# Minibinder variants against the molybdopterin synthase sulfur carrier subunit

The target is the molybdopterin synthase sulfur carrier subunit of Arabidopsis thaliana.

Target sequence: MDKEVTKIESDDTSSVEIKVLLFARARELTGVPDLTLKMPSGSTTQKCLDELVLKFPSLEEVRSCVVLALNEEYTTDSAIVQHRDELAIIPPISGG

Starting binder: ETALERFIKRLAELPPQRLEDALREAENSPEIMEQMEKNPNLREQFEYLMRILRKELRKIQAQ

Predicted structure:
Amino acid sequence: MDKEVTKIESDDTSSVEIKVLLFARARELTGVPDLTLKMPSGSTTQKCLDELVLKFPSLEEVRSCVVLALNEEYTTDSAIVQHRDELAIIPPISGG
Amino acid sequence: ETALERFIKRLAELPPQRLEDALREAENSPEIMEQMEKNPNLREQFEYLMRILRKELRKIQAQ
Repeated sequence: MDKEVTKIESDDTSSVEIKVLLFARARELTGVPDLTLKMPSGSTTQKCLDELVLKFPSLEEVRSCVVLALNEEYTTDSAIVQHRDELAIIPPISGG
Repeated sequence: ETALERFIKRLAELPPQRLEDALREAENSPEIMEQMEKNPNLREQFEYLMRILRKELRKIQAQ
């Protein structure tokens, strides 16, 4: 009765997939208009953006000045994404 | 920075209560309309922002 359980790696049912929409400079920097991103359940929009920059380092250019929208509504960097959400990355059009 | 680029940047910062004025301003600006025809990626961003702002305006009006 005194067994010590090794912590179990998370299973895939704790992951969500979101669609990422890339506009303007973000589309240019990645070369695609959209993509699917798989994230752990409970991930924030900030973590999604961090993951995008990891996959596309060129996005670092705009990461601090993008506007984020979830499902066509403005959001913050702390909103929790859900399965099948759409996250839009909306950078400024020119360098400011 | 083009007039369209400046307008889109302004739209992202605009409170929803000012949306109808901004829409009228854009529709009456030949420079903005011409650039939207020349820059499809900017047009898509503009149209996406407009959908966001219209949704925000409806929430305010539905209270």

All structures and binding effects here are computed, and none has been tested by experiment.

## The Phe23 and Ile93 surface and its margins

Round 1 makes the swaps E1P, K9T and Q45L. The binder's Glu1 grazes target Ser94, Lys9 has no lasting partner, and Gln45, on helix 4, lies against target Phe23 and Ile90 while hydrogen bonding to the Pro91 backbone. With these swaps, predicted binding improves greatly, and the variant becomes the current lead. Leu45 sits between target Phe23 and Ile93, Pro1 meets target Gly96, and Thr9 brushes Ile93. Leucine plausibly suits this nonpolar patch better than an amide, though the swaps cannot be credited separately.

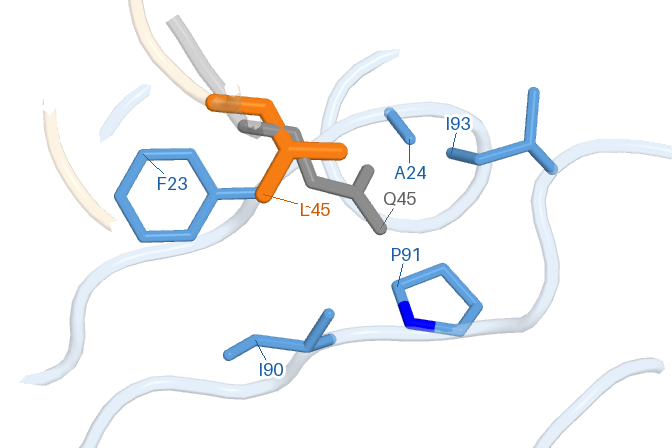
Q45L beside target Phe23, Ile90, Pro91 and Ile93, with the old side chain gray, the new one orange and target residues blue. In every panel, a dashed line is a polar contact in that particular model; some don't hold up in repeat predictions, and the text doesn't count them.

Round 2 tries I8V, L49E and K55R. Binder Ile8, on helix 1, rests on target Ile93. On helix 4, Leu49 skims target Tyr74 and Ile90, and Lys55 bonds to the target's Asn71 backbone and pairs with Glu73. Against the target, this variant shows a large loss in predicted affinity. Val8 still reaches Ile93, Glu49 hydrogen bonds to Tyr74, and Arg55 moves the salt bridge to target Glu72. A carboxylate beside nonpolar surface may be costly, as may the smaller valine.

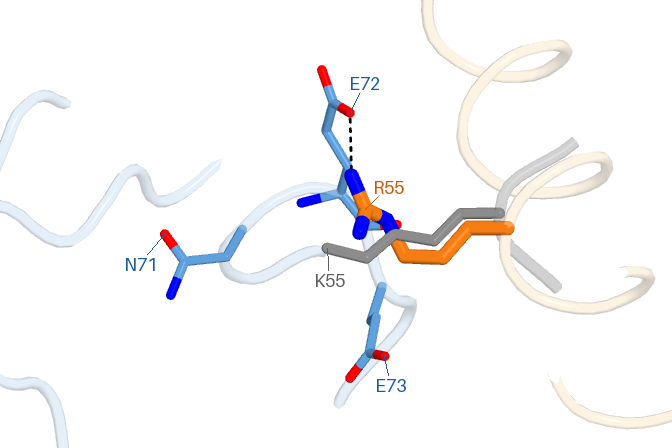
K55R beside target Asn71, Glu72 and Glu73.

Round 3 combines P1Q, P15G and Y48H. Binder Pro1 touches target Gly96, while Pro15 lies in a loop off the interface. Tyr48, on helix 4, spans target Leu21, Phe23, Ala69, Glu72, Ala88 and Ile90 and bonds to the Glu72 backbone. Given these swaps, modelled binding stays about level, and the lead is unchanged. Gln1 meets target Gly95, Gly15 stays clear, and His48 retains only Phe23 and Ala88. New contacts from binder Leu45 and Ile52 to Ile90 and Ala69 may compensate.

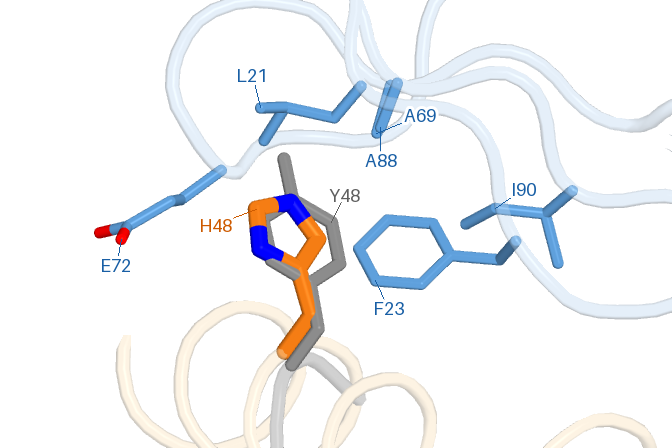
Y48H among target Leu21, Phe23, Ala69, Glu72, Ala88 and Ile90.

Round 4 brings I8Q, N41M and E44Y. Binder Ile8 leans on target Ile93; on helix 4, Asn41 bonds to the target's Ala24 backbone and Glu44 pairs with target Arg27. The computed effect on binding, judged against the current lead, is a large reduction. Gln8 stays on Ile93, Met41 lies along Arg27, and Tyr44 meets target Phe23. Losing both the hydrogen bond and the salt bridge probably contributes, along with a polar residue at position 8.

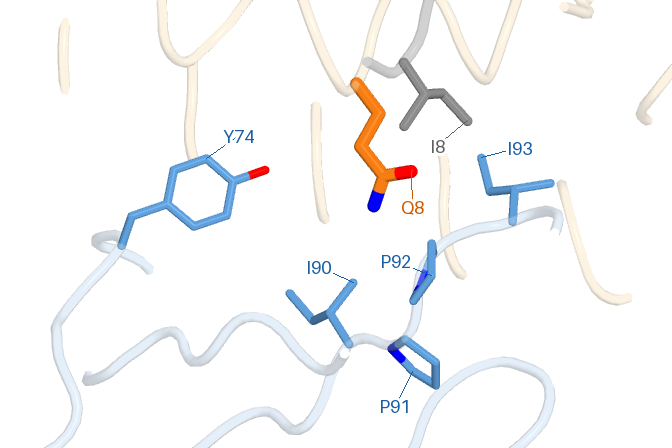
I8Q near target Ile90, Pro91, Pro92 and Ile93, with the old binder overlaid on the new pose.

Round 5 makes P1Q alone, replacing the binder's terminal proline beside target Gly96. The P1Q form is predicted to perform on a par with the current lead and is not kept. Gln1 hydrogen bonds to target Ser94, apparently an even trade of peripheral contacts.

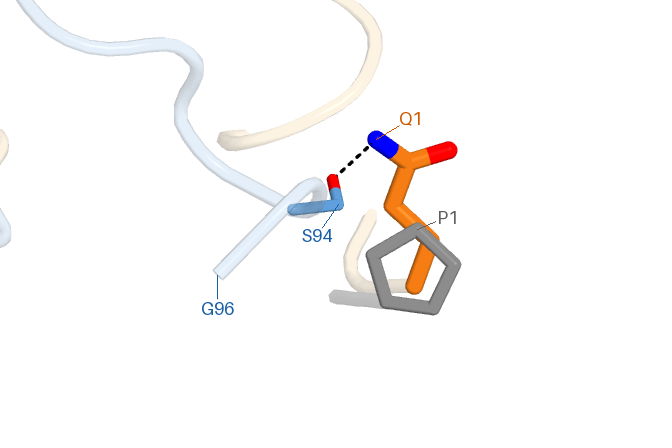
P1Q beside target Ser94 and Gly96.

## Around Glu72, Glu73 and Tyr74

Round 6 tests L49F, where the binder's leucine only skims target Tyr74 and Ile90. For predicted binding, the swap is inconsequential, and Leu49 stays. Phe49 settles more fully against both residues, which suggests that there is room for a ring but little reward for filling it.

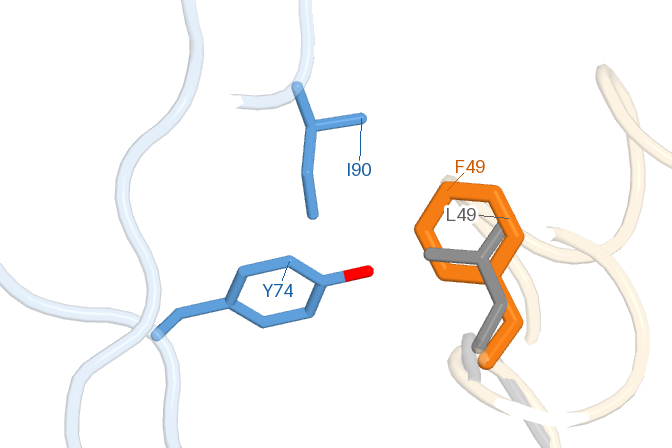
L49F beside target Tyr74 and Ile90.

Round 7 joins L11M, N41M and K55Y. Binder Leu11 makes no regular contact, Asn41 engages target Ala24 and Arg27, and Lys55 engages target Asn71, Glu72 and Glu73. With this combination, predicted binding suffers badly. Met11 grazes target Tyr74, Met41 touches target Ala24 and Glu28, and Tyr55 lies on Glu73 with no charge to offer. Binder Glu56 also comes close to Glu73, so repulsion may compound the lost polar bonds.

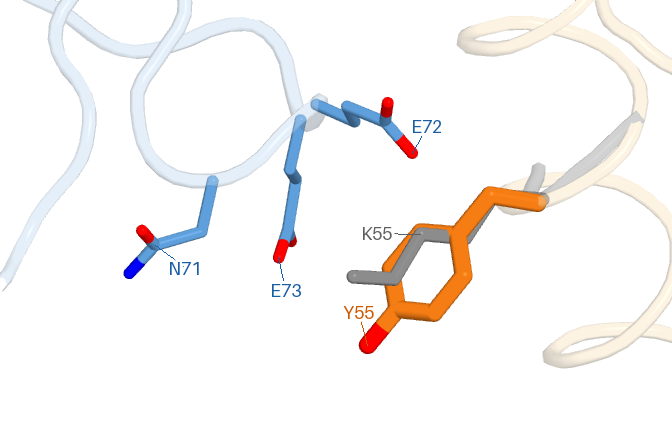
K55Y beside target Asn71, Glu72 and Glu73.

Round 8 makes A12K in helix 1, where the backbone of binder Ala12 hydrogen bonds to target Tyr74. Variant A12K shows a large loss in computed affinity. Lys12 lies against Tyr74, binder Ile8 leaves target Ile93, and binder Leu4 and Glu5 engage it instead. The salt bridge from binder Lys55 to target Glu73 also goes. The lysine seems to shift how the helix sits.

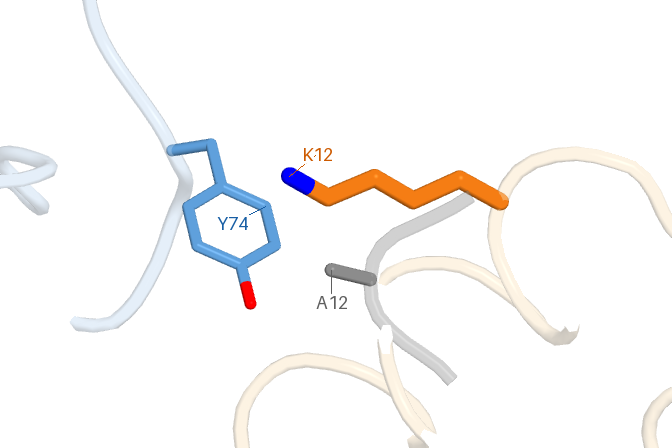
A12K beside target Tyr74, with the old binder overlaid on the new pose.

Round 9 introduces A12W, Y48L and R51H. Binder Ala12 adjoins target Tyr74, Tyr48 covers the strands around target Phe23, and Arg51 forms a salt bridge with target Glu72. Given these swaps, predicted binding drops sharply. Trp12 reaches target Val67, Ile90, Pro91 and Pro92, but Leu48 covers less than tyrosine and His51 touches Glu72 without pairing charges. The losses on helix 4 may outweigh the added surface, or tryptophan may itself fit poorly.

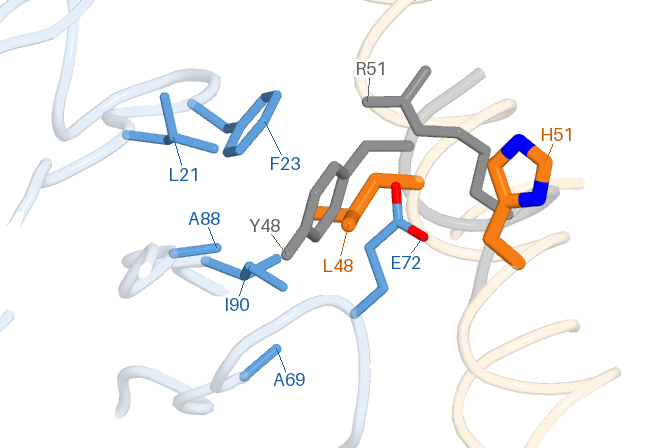
Y48L and R51H near target Leu21, Phe23, Glu72 and Ile90.

Round 10 applies P1T, T9W and K59R. Binder Pro1 meets target Gly96, Thr9 brushes target Ile93, and Lys59 pairs with target Glu73. Relative to the current lead, the expected effect on binding is a reduction. Thr1 loses touch with the target, Trp9 remains marginal, and Arg59 preserves the salt bridge. Beyond the lost terminal contact, the interface offers little explanation.

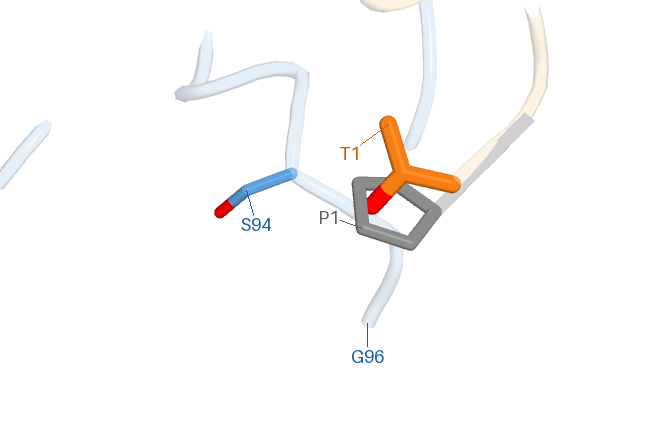
P1T near target Ser94 and Gly96.

## Arg27 and the target's C-terminal tail

Round 11 makes E44D, shortening the binder acid that pairs with target Arg27. For predicted binding, the swap is beneficial, and it enters the current lead. Asp44 keeps the salt bridge and also nestles against Arg27 and target Phe23, while binder Leu45 gains target Ile90. The shorter side chain probably allows a closer fit with the same charge.

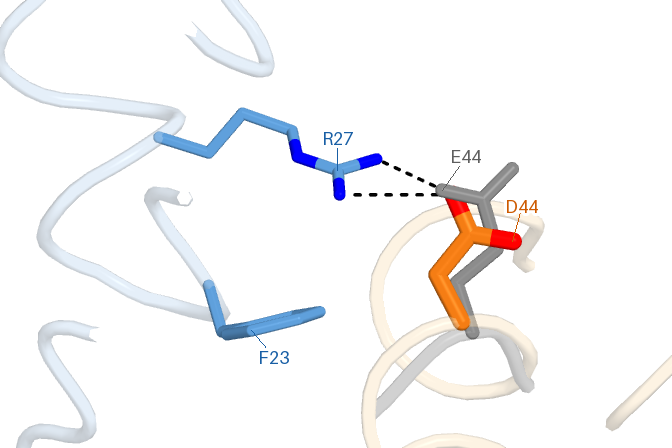
E44D beside target Phe23 and Arg27.

Round 12 tries P1M, I8E and R51N. Binder Pro1 lies on target Gly95 and Gly96, Ile8 rests on target Ile93, and Arg51 pairs with target Glu72. With these swaps, modelled binding suffers greatly. Met1 finds no partner, Glu8 contacts Ile93 and bonds to its backbone, and Asn51 offers Glu72 only a neutral hydrogen bond. Likely costs are the lost salt bridge and a charge placed against a hydrophobic side chain.

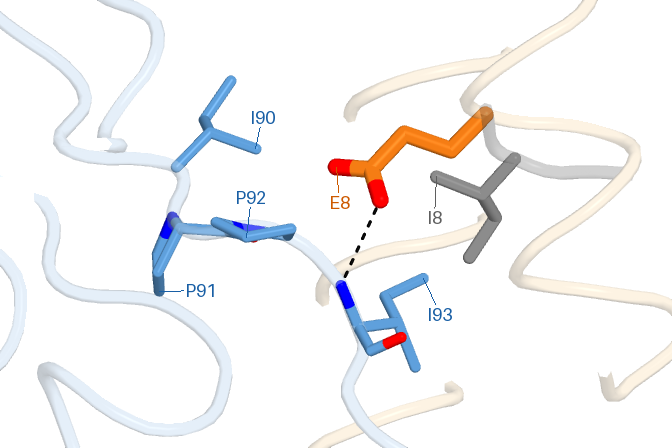
I8E near target Ile90, Pro91, Pro92 and Ile93, with the old binder overlaid on the new pose.

Round 13 combines E34R, Y48H and E56Q. Binder Glu34, on helix 3, and Glu56, on helix 4, have no stable target contacts, while Tyr48 covers the patch around target Phe23. This variant shows a large loss in predicted affinity. Arg34 stays clear, His48 holds just target Phe23 and Ala88, and Gln56 grazes target Tyr74. Binder Asn41 lets go of target Ala24 and Arg27. Since round 3 tolerates Y48H, the cause may lie in Arg34 or the combination; the contacts do not settle it.

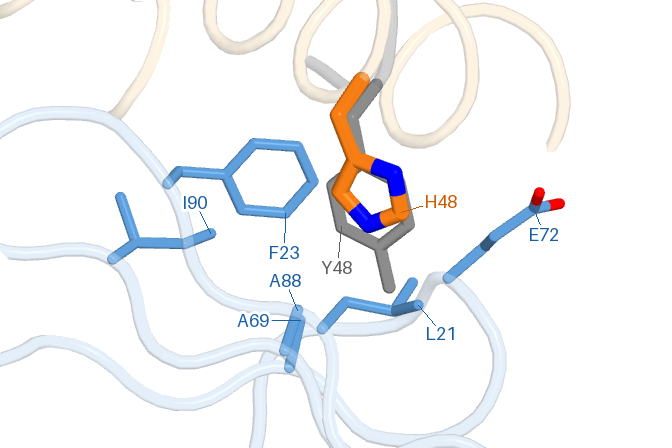
Y48H among target Leu21, Phe23, Ala69, Glu72, Ala88 and Ile90.

Round 14 brings I8L, A12R and E56Q. Binder Ile8 rests on target Ile93, Ala12 now only skims target Tyr74, and Glu56 is unengaged. Given these swaps, computed binding rises, and all three pass into the current lead. Leu8 keeps Ile93 and Gln56 brushes Tyr74, while Arg12 stretches over target Val67, Ile90 and Ile93 to bond with the Pro91 backbone. Its guanidinium may supply an anchor that lysine and tryptophan do not, although no variant isolates it.

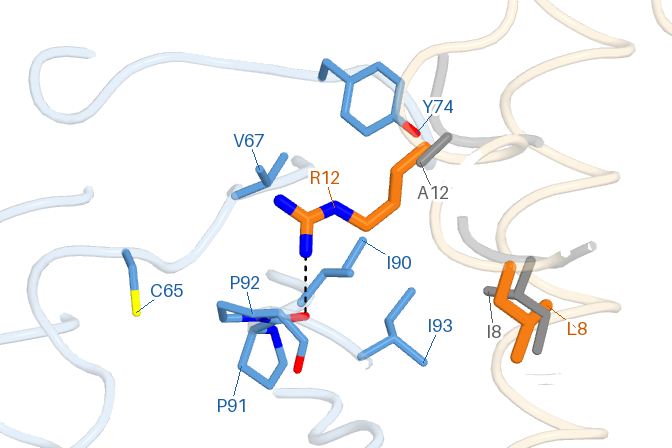
A12R and I8L near target Val67, Tyr74, Ile90, Pro91 and Ile93.

## The strand face and its charged borders

Round 15 tests Y48W, replacing the binder tyrosine that spans the target's strands and bonds to its Glu72 backbone. The Y48W form is predicted to perform worse than the current lead. Trp48 retains target Phe23, Ala69, Ala88 and Ile90 but loses Leu21 and Glu72, and binder Arg12 loses its bond to target Pro91. The larger ring may disturb the fit well beyond its own site.

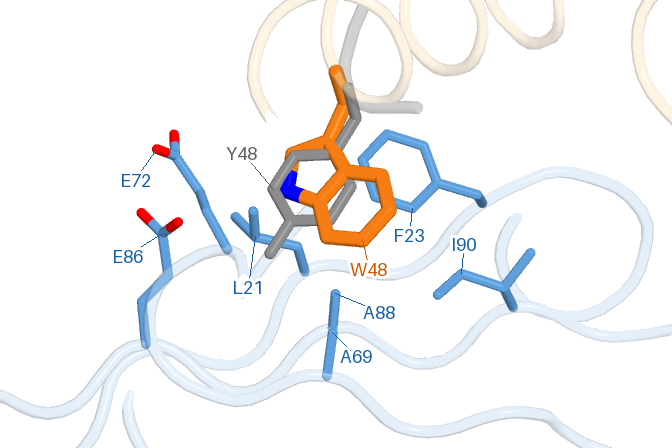
Y48W among target Leu21, Phe23, Ala69, Glu72, Ala88 and Ile90.

Round 16 makes P40E, F46Y and Y48H, all on helix 4. Binder Pro40 grazes target Arg27, Phe46 is off the interface, and Tyr48 covers the target's strands. For predicted binding, the set is slightly beneficial, and it becomes the current lead. Glu40 remains marginal, Tyr46 stays clear, and His48 again touches target Phe23 and Ala88. Binder Arg12 adds target Pro92 and a bond to the Cys65 backbone, which may explain the small gain. Histidine's mixed results suggest that the accompanying swaps matter.

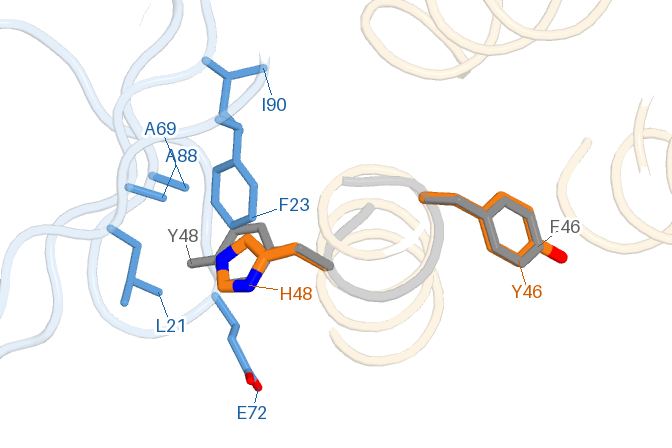
Y48H and F46Y, shown with target Leu21, Phe23, Glu72, Ala88 and Ile90.

Round 17 applies D44M, L49I and K59W. Binder Asp44 and Lys59 pair with target Arg27 and Glu73 respectively, and Leu49 skims target Tyr74 and Ile90. With these swaps, predicted binding is essentially unaffected, and the lead stands. Met44 and Ile49 make only glancing contacts, and Trp59 makes no lasting one. Binder Glu40 takes over the pairing with Arg27 while Lys55 still serves Glu73, which may cushion both losses.

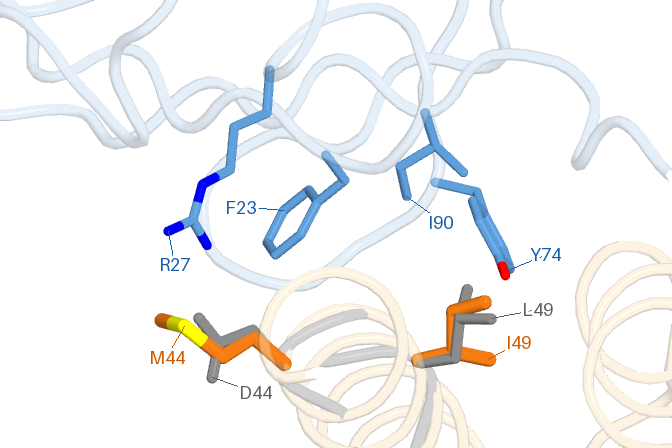
D44M and L49I near target Phe23, Arg27, Tyr74 and Ile90.

Round 18 joins L8S, R51Y and K55S. Binder Leu8 rests on target Ile93, and Arg51 and Lys55 pair with target Glu72 and Glu73. This variant shows a large loss in predicted affinity. It cannot be placed reliably on the target, so its contacts are unknown. Removing a hydrophobic contact and both charges at once plausibly leaves too little to hold it.

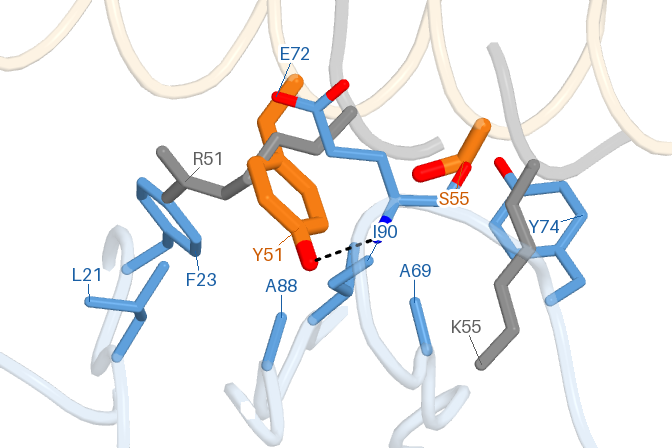
R51Y and K55S, shown with target Phe23, Glu72 and Tyr74, with the old binder overlaid on the new pose.

## The whole interface

The best design overall comes from round 16 and is predicted to bind far better than the start, with a confidently modelled interface. It carries E1P, I8L, K9T, A12R, P40E, E44D, Q45L, F46Y, Y48H and E56Q.

Final binder: PTALERFLTRLRELPPQRLEDALREAENSPEIMEQMEKNENLRDLYEHLMRILRKQLRKIQAQ

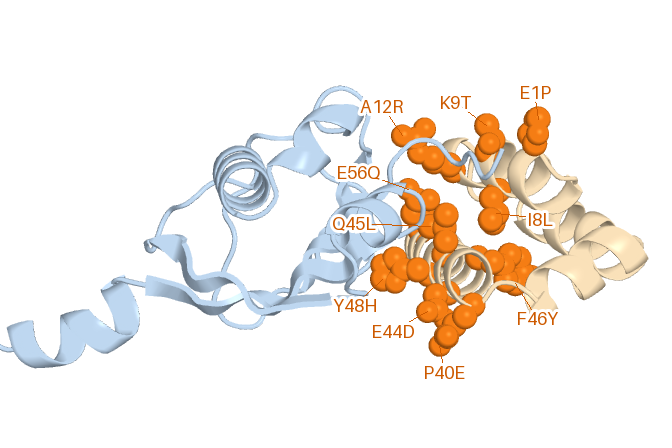
The final complex, with the target pale blue, the binder pale orange and side chains that differ from the start as orange spheres.

The predictions favor a nonpolar center: leucine or isoleucine at binder position 8 against target Ile93, Leu45 across target Phe23, Ile90 and Ile93, and Ile52 by target Ala69 and Tyr74. Binder position 48 takes tyrosine or, in some combinations, histidine. At position 12, the favored designs carry an arginine that reaches backbone groups around target Pro91.

At the edges, they favor matched polar groups. Binder Asn41 bonds to target Ala24, aspartate outperforms glutamate at position 44 opposite target Arg27, and binder Arg51 and Lys55 answer target Glu72 and Glu73. Binder positions 1, 49 and 59 appear more forgiving.

The clearest things to avoid are lysine at 12 and tryptophan at 48, each unfavorable on its own. Combined swaps also argue, less directly, against polar residues at 8, an acid at 49, methionine at 41, and giving up the positive charge at 51 or 55.